# Editing an antibody against a nucleotidyltransferase domain protein

A lone tryptophan, set in a helix among other aromatic and charged residues, marked the site this antibody Fv covered. The target was a nucleotidyltransferase domain-containing protein from Campylobacterota, possibly just one domain of it.

Target sequence: MNKSEILDYLKDIKPTLEQKGVEKLGLFGSFAKDSQNEFSDIDIAFKLKSDFLKTYDVWRYFDLTKDIKELVSSKFHKKSDIFDLDSASDLREIIFKEVIYV

Starting design: VH: QVQLPESGPRLVKPSETLSLTCSVSGESITREYFVWTWIRQHPGKGLEWIGNILYTGYAYYSPSLKTRLTISIDTSKNQFYLRLNSATAADTAVYYCARIDARYYLDDDDDDDLGVWGQGTTVTVSS VL: DIVMTQSPLSLPVTPGEPASISCRSSQSLVDSNGNSVLDWYLQKPGQSPQLLIYLASNRASGVPDRFSGSGSGTYFTLKISRVEAEDVGVYYCMQTLQGPETFGQGTKVEIK

Modelled complex:
């Protein structure tokens, strides 16, 4: 499995996630850099629409993050991790340079 | 073991800001599927949810307090905060911080304590 | 907002006898996974609340098995099979299905 297969799948699920409040969806990490091995996790970045909390609450945030992880992990039979592009993390700038949006 | 001590001034004058800190010890405040929550209890009354915050900074507030309320988080200090502007005598209460979980999304074999609350701090708003 | 209504509000008990507390929600507490997101807390005199039951029927770690929760949807029951003196305090149901999170009014259990 390669970057192209993952990006194609992310493109397929993005419209459904947009209806749930996702603004941006992308791939980062080893798969995005073509440096993956058989133990690599699939690293997904996302950004919420600015009005997410006008419609939803913190509990719907967990529903959404779990849905993304399960969709990707079930499709590719690999562990997936997510990164919220709005989180206050030192890794944010590194991930911004790597991410491939769909 | 997780502990959530509350701290801050116990006496606040009317019209001033009520400010409290919850210091999280025994774990990282960035753990997934936990919601960092403020709850208060007026003298002789039941529990009132005030609001909560995720480690990402996303906060949700009680509608009755929303216009005066700010909840914030500092993950580098492992702390989250309550700021309630324009205090009145009606804000006199015991204030608790709590870690509330999205239990369904936690691993079945996690042996974490659930529903962890601080000991509470009494804040009196009076001249 | 989801309104939580407890009954009774005051429950005098004799040690060794059973006790039962009900909690009704103004709308269903069933989440998309089929769980009823209803917790029970006990606040003993002078203490902060402690979790007894989560997701309607699961005992939290360290909670004696004389405590049991049941119900789903909009009606829930906490039962104490044999009340002990240490069980006195105020019992609260709480929903965390959606914000704003809400508590019942509390049920004061005391020795008569």
């Amino acid at each position: 499995m390669n970057k192209s297969e993952i990006l194609d799948y992310l493109k397929d699920i993005k419209p459904t996630l947009e209806q749930k409040g996702v603004e941006k969806l992308g791939l980062f990490g080893s798969f995005a850099k073509d440096s993956q091995n058989e133990f690599s996790d699939i690293d997904i970045a996302f950004k919420l629409k600015s009005d997410f909390l006008k419609t939803y609450d913190v509990w719907r945030y967990f529903d959404l993050t779990k849905d993304i992880k399960e969709l990707v992990s079930s499709k590719f039979h690999k562990k997936s991790d997510i990164f919220d592009l709005d989180s206050a993390s030192d890794l944010r700038e590194i991930i911004f340079k790597e991410v491939i949006y769909v | 073991q997780v502990q959530l001590p509350e701290s801050g001034p116990r006496l606040v004058k009317p019209s001033e800001t009520l400010s409290l800190t919850c210091s999280v010890s025994g774990e990282s405040i960035t753990r997934e599927y936990f919601v960092w929550t403020w709850i208060r209890q007026h003298p002789g009354k039941g529990l009132e949810w005030i609001g909560n915050i995720l480690y990402t900074g996303y906060a949700y507030y009680s509608p009755s307090l929303k216009t005066r309320l700010t909840i914030s988080i500092d993950t580098s200090k492992n702390q989250f905060y309550l700021r309630l502007n324009s205090a009145t005598a009606a804000d006199t209460a015991v204030y608790y911080c709590a870690r509330i979980d999205a239990r369904y999304y936690l691993d079945d074999d996690d042996d974490d304590d659930l529903g962890v609350w601080g000991q509470g701090t009494t804040v009196t708003v009076s001249s | 907002d989801i309104v939580m209504t407890q009954s009774p509000l005051s429950l005098p008990v004799t040690p060794g006898e059973p006790a039962s507390i009900s909690c009704r929600s103004s709308q269903s507490l069933v989440d998309s996974n089929g769980n009823s997101v209803l917790d029970w807390y006990l606040q003993k005199p002078g203490q902060s609340p402690q979790l007894l039951i989560y997701l309607a029927s699961n005992r939290a770690s360290g909670v004696p098995d004389r405590f049991s929760g049941s119900g789903s949807g909009t009606y829930f029951t906490l039962k104490i099979s044999r009340v002990e003196a240490e069980d006195v305090g105020v019992y609260y149901c709480m929903q965390t299905l959606q914000g704003p999170e809400t508590f019942g009014q509390g049920t004061k259990v005391e020795i008569k």

Structures and outcomes were computed rather than measured, with each change in binding reflecting how a structure predictor scored the interface. HC and LC mark the antibody's heavy and light chains, each numbered sequentially, and residues without a prefix belong to the target. Each variant was made from the parent, the best design up to that point.

## 1. LC N33Y and LC G99Q

LC N33 in CDR-L1 had no lasting contact with the target, while LC G99 in CDR-L3 hydrogen-bonded to D57 through its backbone.

The variant scored above the starting design and became the parent. LC Y33 reached D63 with a hydrogen bond. LC Q99 kept the backbone bond and packed against D57 and V58, and the LC T96 backbone gained a bond to W59. Both larger side chains plausibly filled unused space, though their contributions could not be separated.

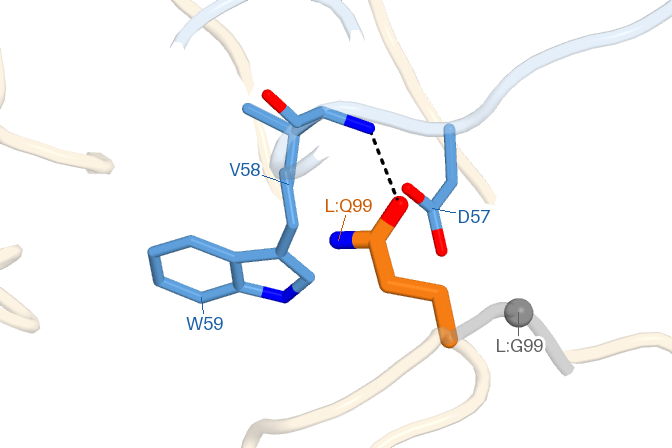
LC G99Q is shown with the old residue in gray, the new one in orange, and target residues D57, V58 and W59 in blue. These views use one predicted model apiece and draw its polar contacts as dashes; the description keeps to bonds found in a majority of the models.

## 2. HC E32Q, HC D107G and LC Y33N

HC E32 in CDR-H1 and HC D107 in CDR-H3 both formed salt bridges with K69, and LC Y33 bonded to D63.

This combination was expected to be a weaker binder and was dropped. Neither heavy-chain replacement held a contact, and LC N33 bonded to K66 instead. Removing the acids near K69 may have hurt, as may losing the tyrosine.

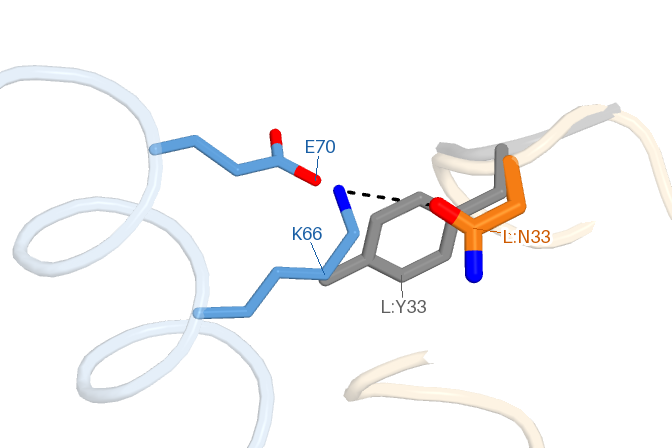
LC Y33N appears with K66 and E70, with the old binder overlaid on the new pose.

## 3. HC Y60L, HC Y105S and LC Y33L

HC Y60 in CDR-H2 rested against D57 and V58. HC Y105 in CDR-H3 lay against F62, D63 and K66 and, like LC Y33, hydrogen-bonded to D63.

The variant scored below the parent, which was kept. HC L60 only grazed L53, HC S105 lost contact, and LC L33 met W59. The antibody shifted, and HC Y33 took up a bond to D63. The smaller residues probably could not match tyrosine's combination of broad surface and polar tip.

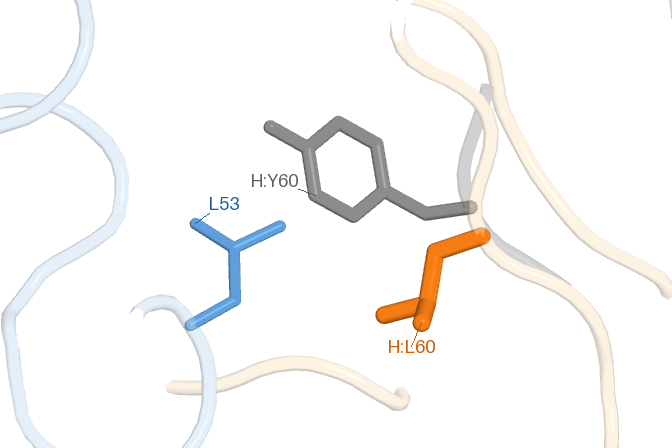
HC Y60L appears with L53, with the old binder overlaid on the new pose.

## 4. HC L54V and LC E101W

HC L54 in CDR-H2 touched V58, Y61 and F62. LC E101 in CDR-L3 packed against W59 and hydrogen-bonded to it.

The score was about level, so the parent stayed. HC V54 reached only F62, LC W101 touched W59 without the bond, and LC Q99 lost its contacts. New packing by HC V35 on V58 and HC Y60 on L53 may have offset these losses.

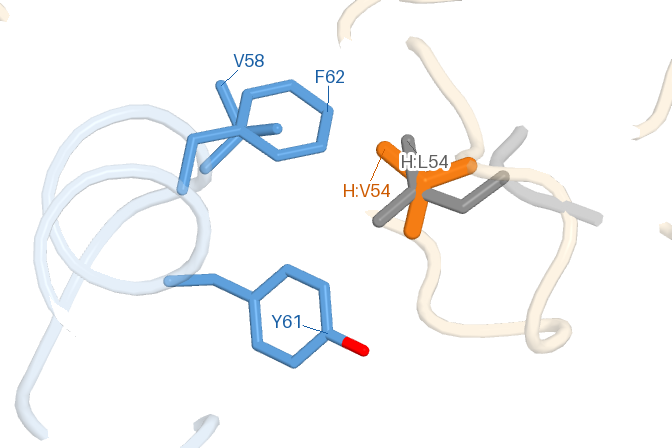
HC L54V is shown with V58, Y61 and F62.

## 5. HC D108E

HC D108 sat in CDR-H3 without a consistent partner on the target.

Predicted binding was essentially unchanged, and the edit was not kept. Glutamate found no partner either, so lengthening the acid apparently mattered little.

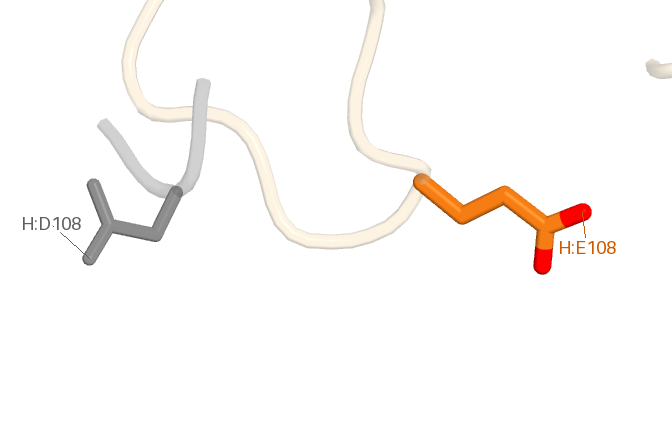
HC D108E appears with the old binder overlaid on the new pose and no target residue near enough to draw.

## 6. HC E32R, HC V35I and HC Y104P

HC E32 paired with K69 but also lay near the like-charged D81. HC V35 in CDR-H1 touched W59 and F62, and HC Y104 in CDR-H3 brushed K66.

A weaker binder was predicted, and the parent stood. Yet HC R32 formed a salt bridge with D81 and bonded to the I82 backbone, while HC I35 added V58. HC P104 made no lasting contact. The contacts did not readily explain the decline, though losing the K69 pairing or constraining the loop with proline could have contributed.

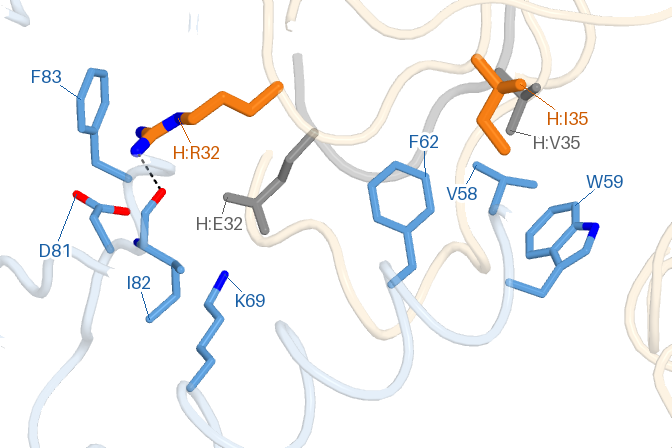
HC V35I and HC E32R are shown with V58, W59, F62, K69, D81 and I82.

## 7. LC S32R

LC S32 in CDR-L1 made only glancing contact with D63.

This single edit scored above the parent and was carried forward. Arginine formed salt bridges with D63 and D67, packed against D63 and bonded to its backbone. These acids sat about one helical turn apart, an arrangement that likely suited a long, positively charged side chain.

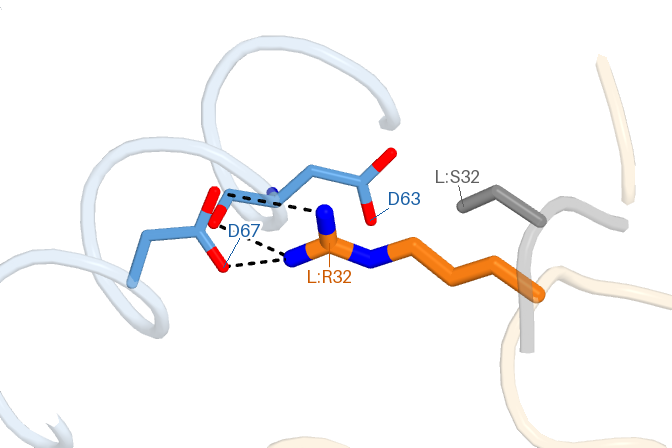
LC S32R is shown with D63 and D67.

## 8. HC E32Q and HC V35I

In the new parent, HC E32 still paired with K69, and HC V35 lay against W59 and F62.

The pair scored below the parent and was discarded. HC Q32 traded the salt bridge for a bond to the I82 backbone. HC I35 touched only V58, and HC A102 came away from W59. Either the lost charge or the looser aromatic packing could have been responsible.

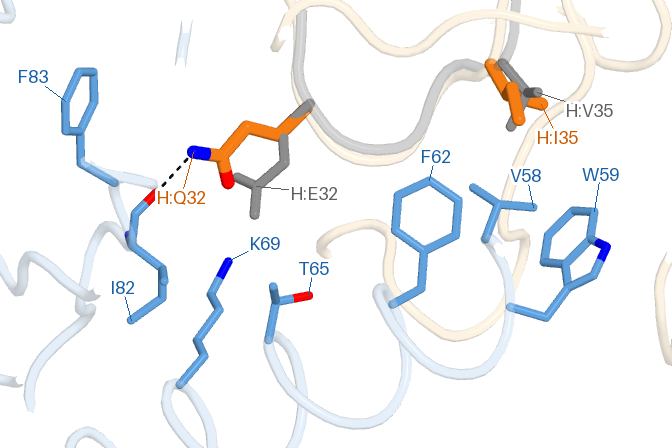
HC V35I and HC E32Q are shown with V58, W59, F62, K69 and I82.

## 9. HC V35I

HC V35, the neighbor of W59 and F62, was now edited alone.

The variant scored on a par with the parent and did not replace it. Isoleucine kept both contacts and added V58, so its extra carbon seemed simply to be tolerated. That pointed to HC E32Q, alone or in combination, as the liability in variant 8.

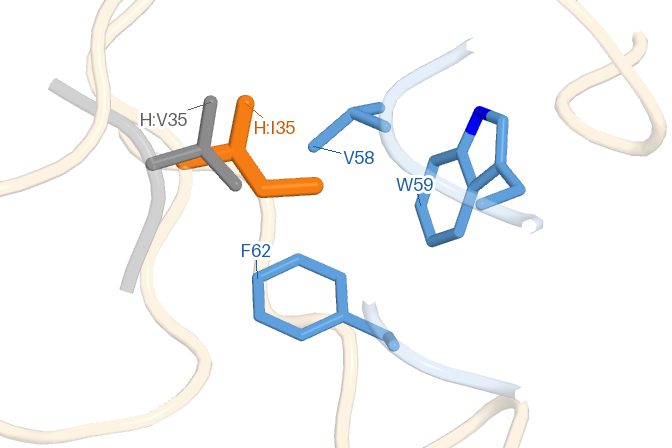
HC V35I is shown with V58, W59 and F62.

## 10. HC Y104I, HC D107G and LC Q99G

HC Y104 grazed K66, and HC D107 had no stable partner in this parent. LC Q99 packed against D57 and V58, with a backbone bond to D57.

Expected to be a weaker binder, the variant was set aside. Neither new heavy-chain residue engaged the target, and LC G99 retained only the backbone bond. The LC T96 bond to W59 and the HC E32 salt bridge also disappeared. Together with variant 1, this suggested that the glutamine was useful, without isolating it.

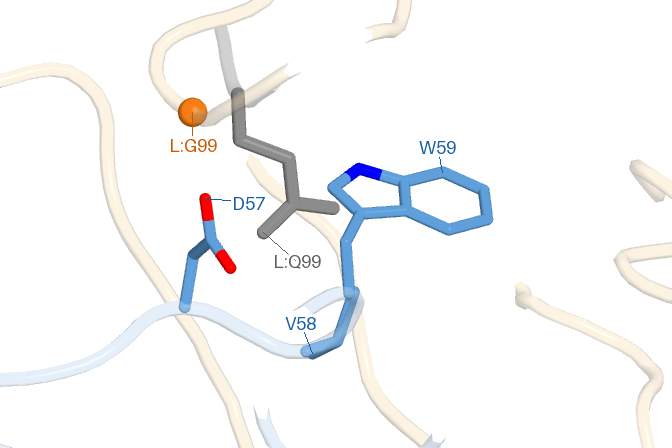
LC Q99G is shown with D57, V58 and W59.

## 11. HC D108E

This edit recurred on the parent carrying LC R32, where HC D108 still lacked a regular contact.

Again the score hardly moved, and the parent remained. The glutamate preserved the charge and stayed unengaged, which probably explained the tie.

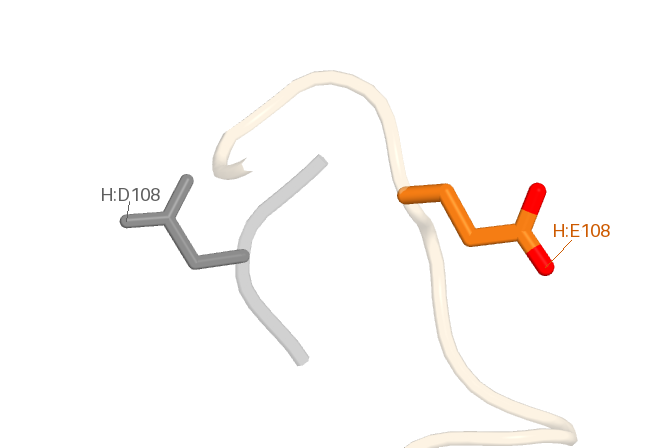
HC D108E is drawn with the old binder superimposed on the new pose and no target residue in range.

## 12. HC Y58F, HC Y105Q and LC R32D

HC Y58 in CDR-H2 touched L48, L53, Y61 and D84, hydrogen-bonding to the last. HC Y105 lay against F62, D63 and K66 and bonded to D63, while LC R32 bridged D63 and D67.

The variant scored far below the parent and was dropped. HC F58 touched L53 and V58 without the D84 bond, and both HC Q105 and LC D32 lost contact. The acidic patch probably repelled the new aspartate, but any of the edits could have shared the blame.

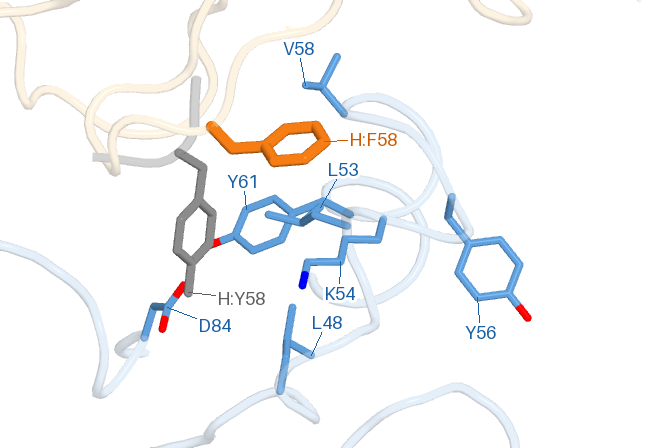
HC Y58F is shown with L48, L53, V58, Y61 and D84.

## 13. HC Y58F, HC Y105F and HC D107P

Besides their ring packing, HC Y58 and HC Y105 hydrogen-bonded to D84 and D63, respectively. HC D107 had no persistent contact.

A much weaker binder was predicted, leaving the parent in place. HC F58 still touched L53 and Y61, and HC F105 still touched F62 and K66, but both bonds to the aspartates vanished. The tyrosine hydroxyls therefore seemed valuable, although proline might also have strained CDR-H3.

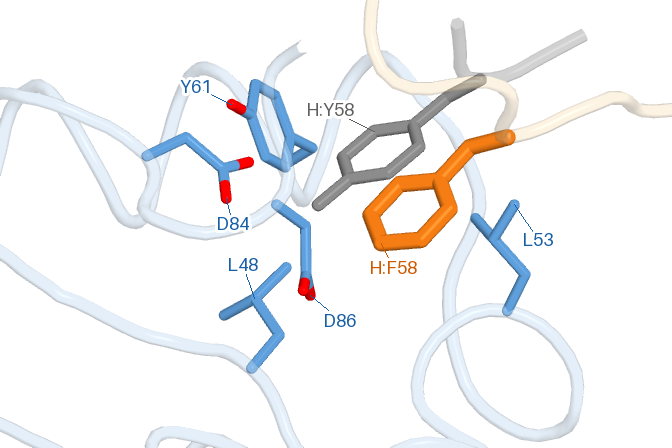
HC Y58F is shown with L48, L53, Y61, D84 and D86.

## 14. HC V35I, HC Y55H and LC D31N

HC V35 touched W59 and F62, and HC Y55 in CDR-H2 skimmed D84, S87 and A88. LC D31 in CDR-L1 had no firm contact.

The variant scored above the parent and replaced it. HC I35 added V58, while HC H55 settled against S87 and bonded to the A88 backbone. HC T56 and HC Y58 picked up D86, although HC E32 lost its salt bridge. Since HC V35I alone had been neutral, the gain probably involved histidine fitting this target loop, the removal of an acid from CDR-L1, or both.

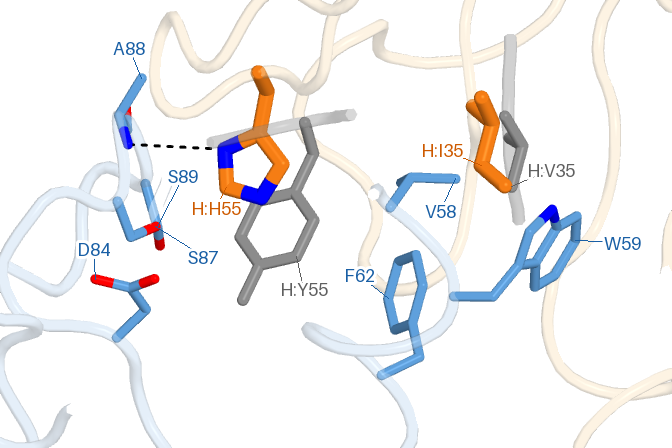
HC V35I and HC Y55H are shown with V58, W59, F62, D84, S87 and A88.

## The resulting design

Variant 14 was the best overall and scored far above the start, with a confidently predicted interface. It carried HC V35I, HC Y55H, LC D31N, LC S32R, LC N33Y and LC G99Q.

Final design: VH: QVQLPESGPRLVKPSETLSLTCSVSGESITREYFIWTWIRQHPGKGLEWIGNILHTGYAYYSPSLKTRLTISIDTSKNQFYLRLNSATAADTAVYYCARIDARYYLDDDDDDDLGVWGQGTTVTVSS VL: DIVMTQSPLSLPVTPGEPASISCRSSQSLVNRYGNSVLDWYLQKPGQSPQLLIYLASNRASGVPDRFSGSGSGTYFTLKISRVEAEDVGVYYCMQTLQQPETFGQGTKVEIK

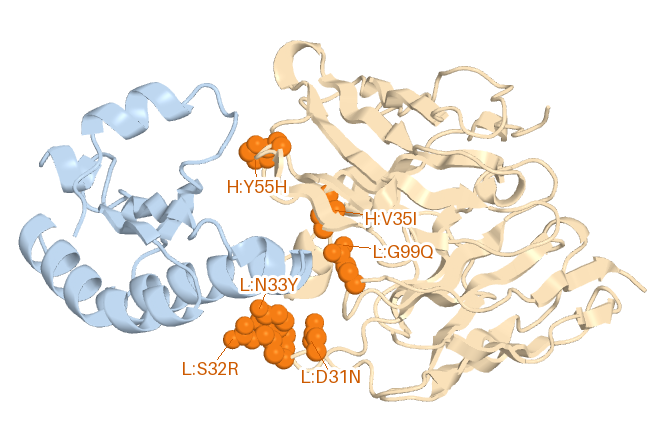
The whole final complex shows the target in pale blue, the binder in pale orange, and side chains that differ from the start as orange spheres.

## What the predictions favored

The modelled interface centered on V58, W59, Y61 and F62, covered by nonpolar side chains at HC 35, HC 54 and HC 102. Valine and isoleucine both suited HC 35.

Around that core, the predictions favored partners for the target's aspartates. The clearest case was arginine at LC 32, facing D63 and D67. Evidence from combined edits also supported tyrosines at HC 58, HC 105 and LC 33, glutamine at LC 99 beside D57, and histidine at HC 55 against S87 and A88. Partners could shift, however: in the final model, HC Y105 had moved from D63 to W59 and R60.

The predictions argued against replacing HC E32, even though its salt bridge was absent at the end. With the caution owed to combined edits, they also disfavored shrinking interface tyrosines, removing their hydroxyls, putting glycine or proline at the tested CDR-H3 positions, and placing an acid opposite D63 and D67.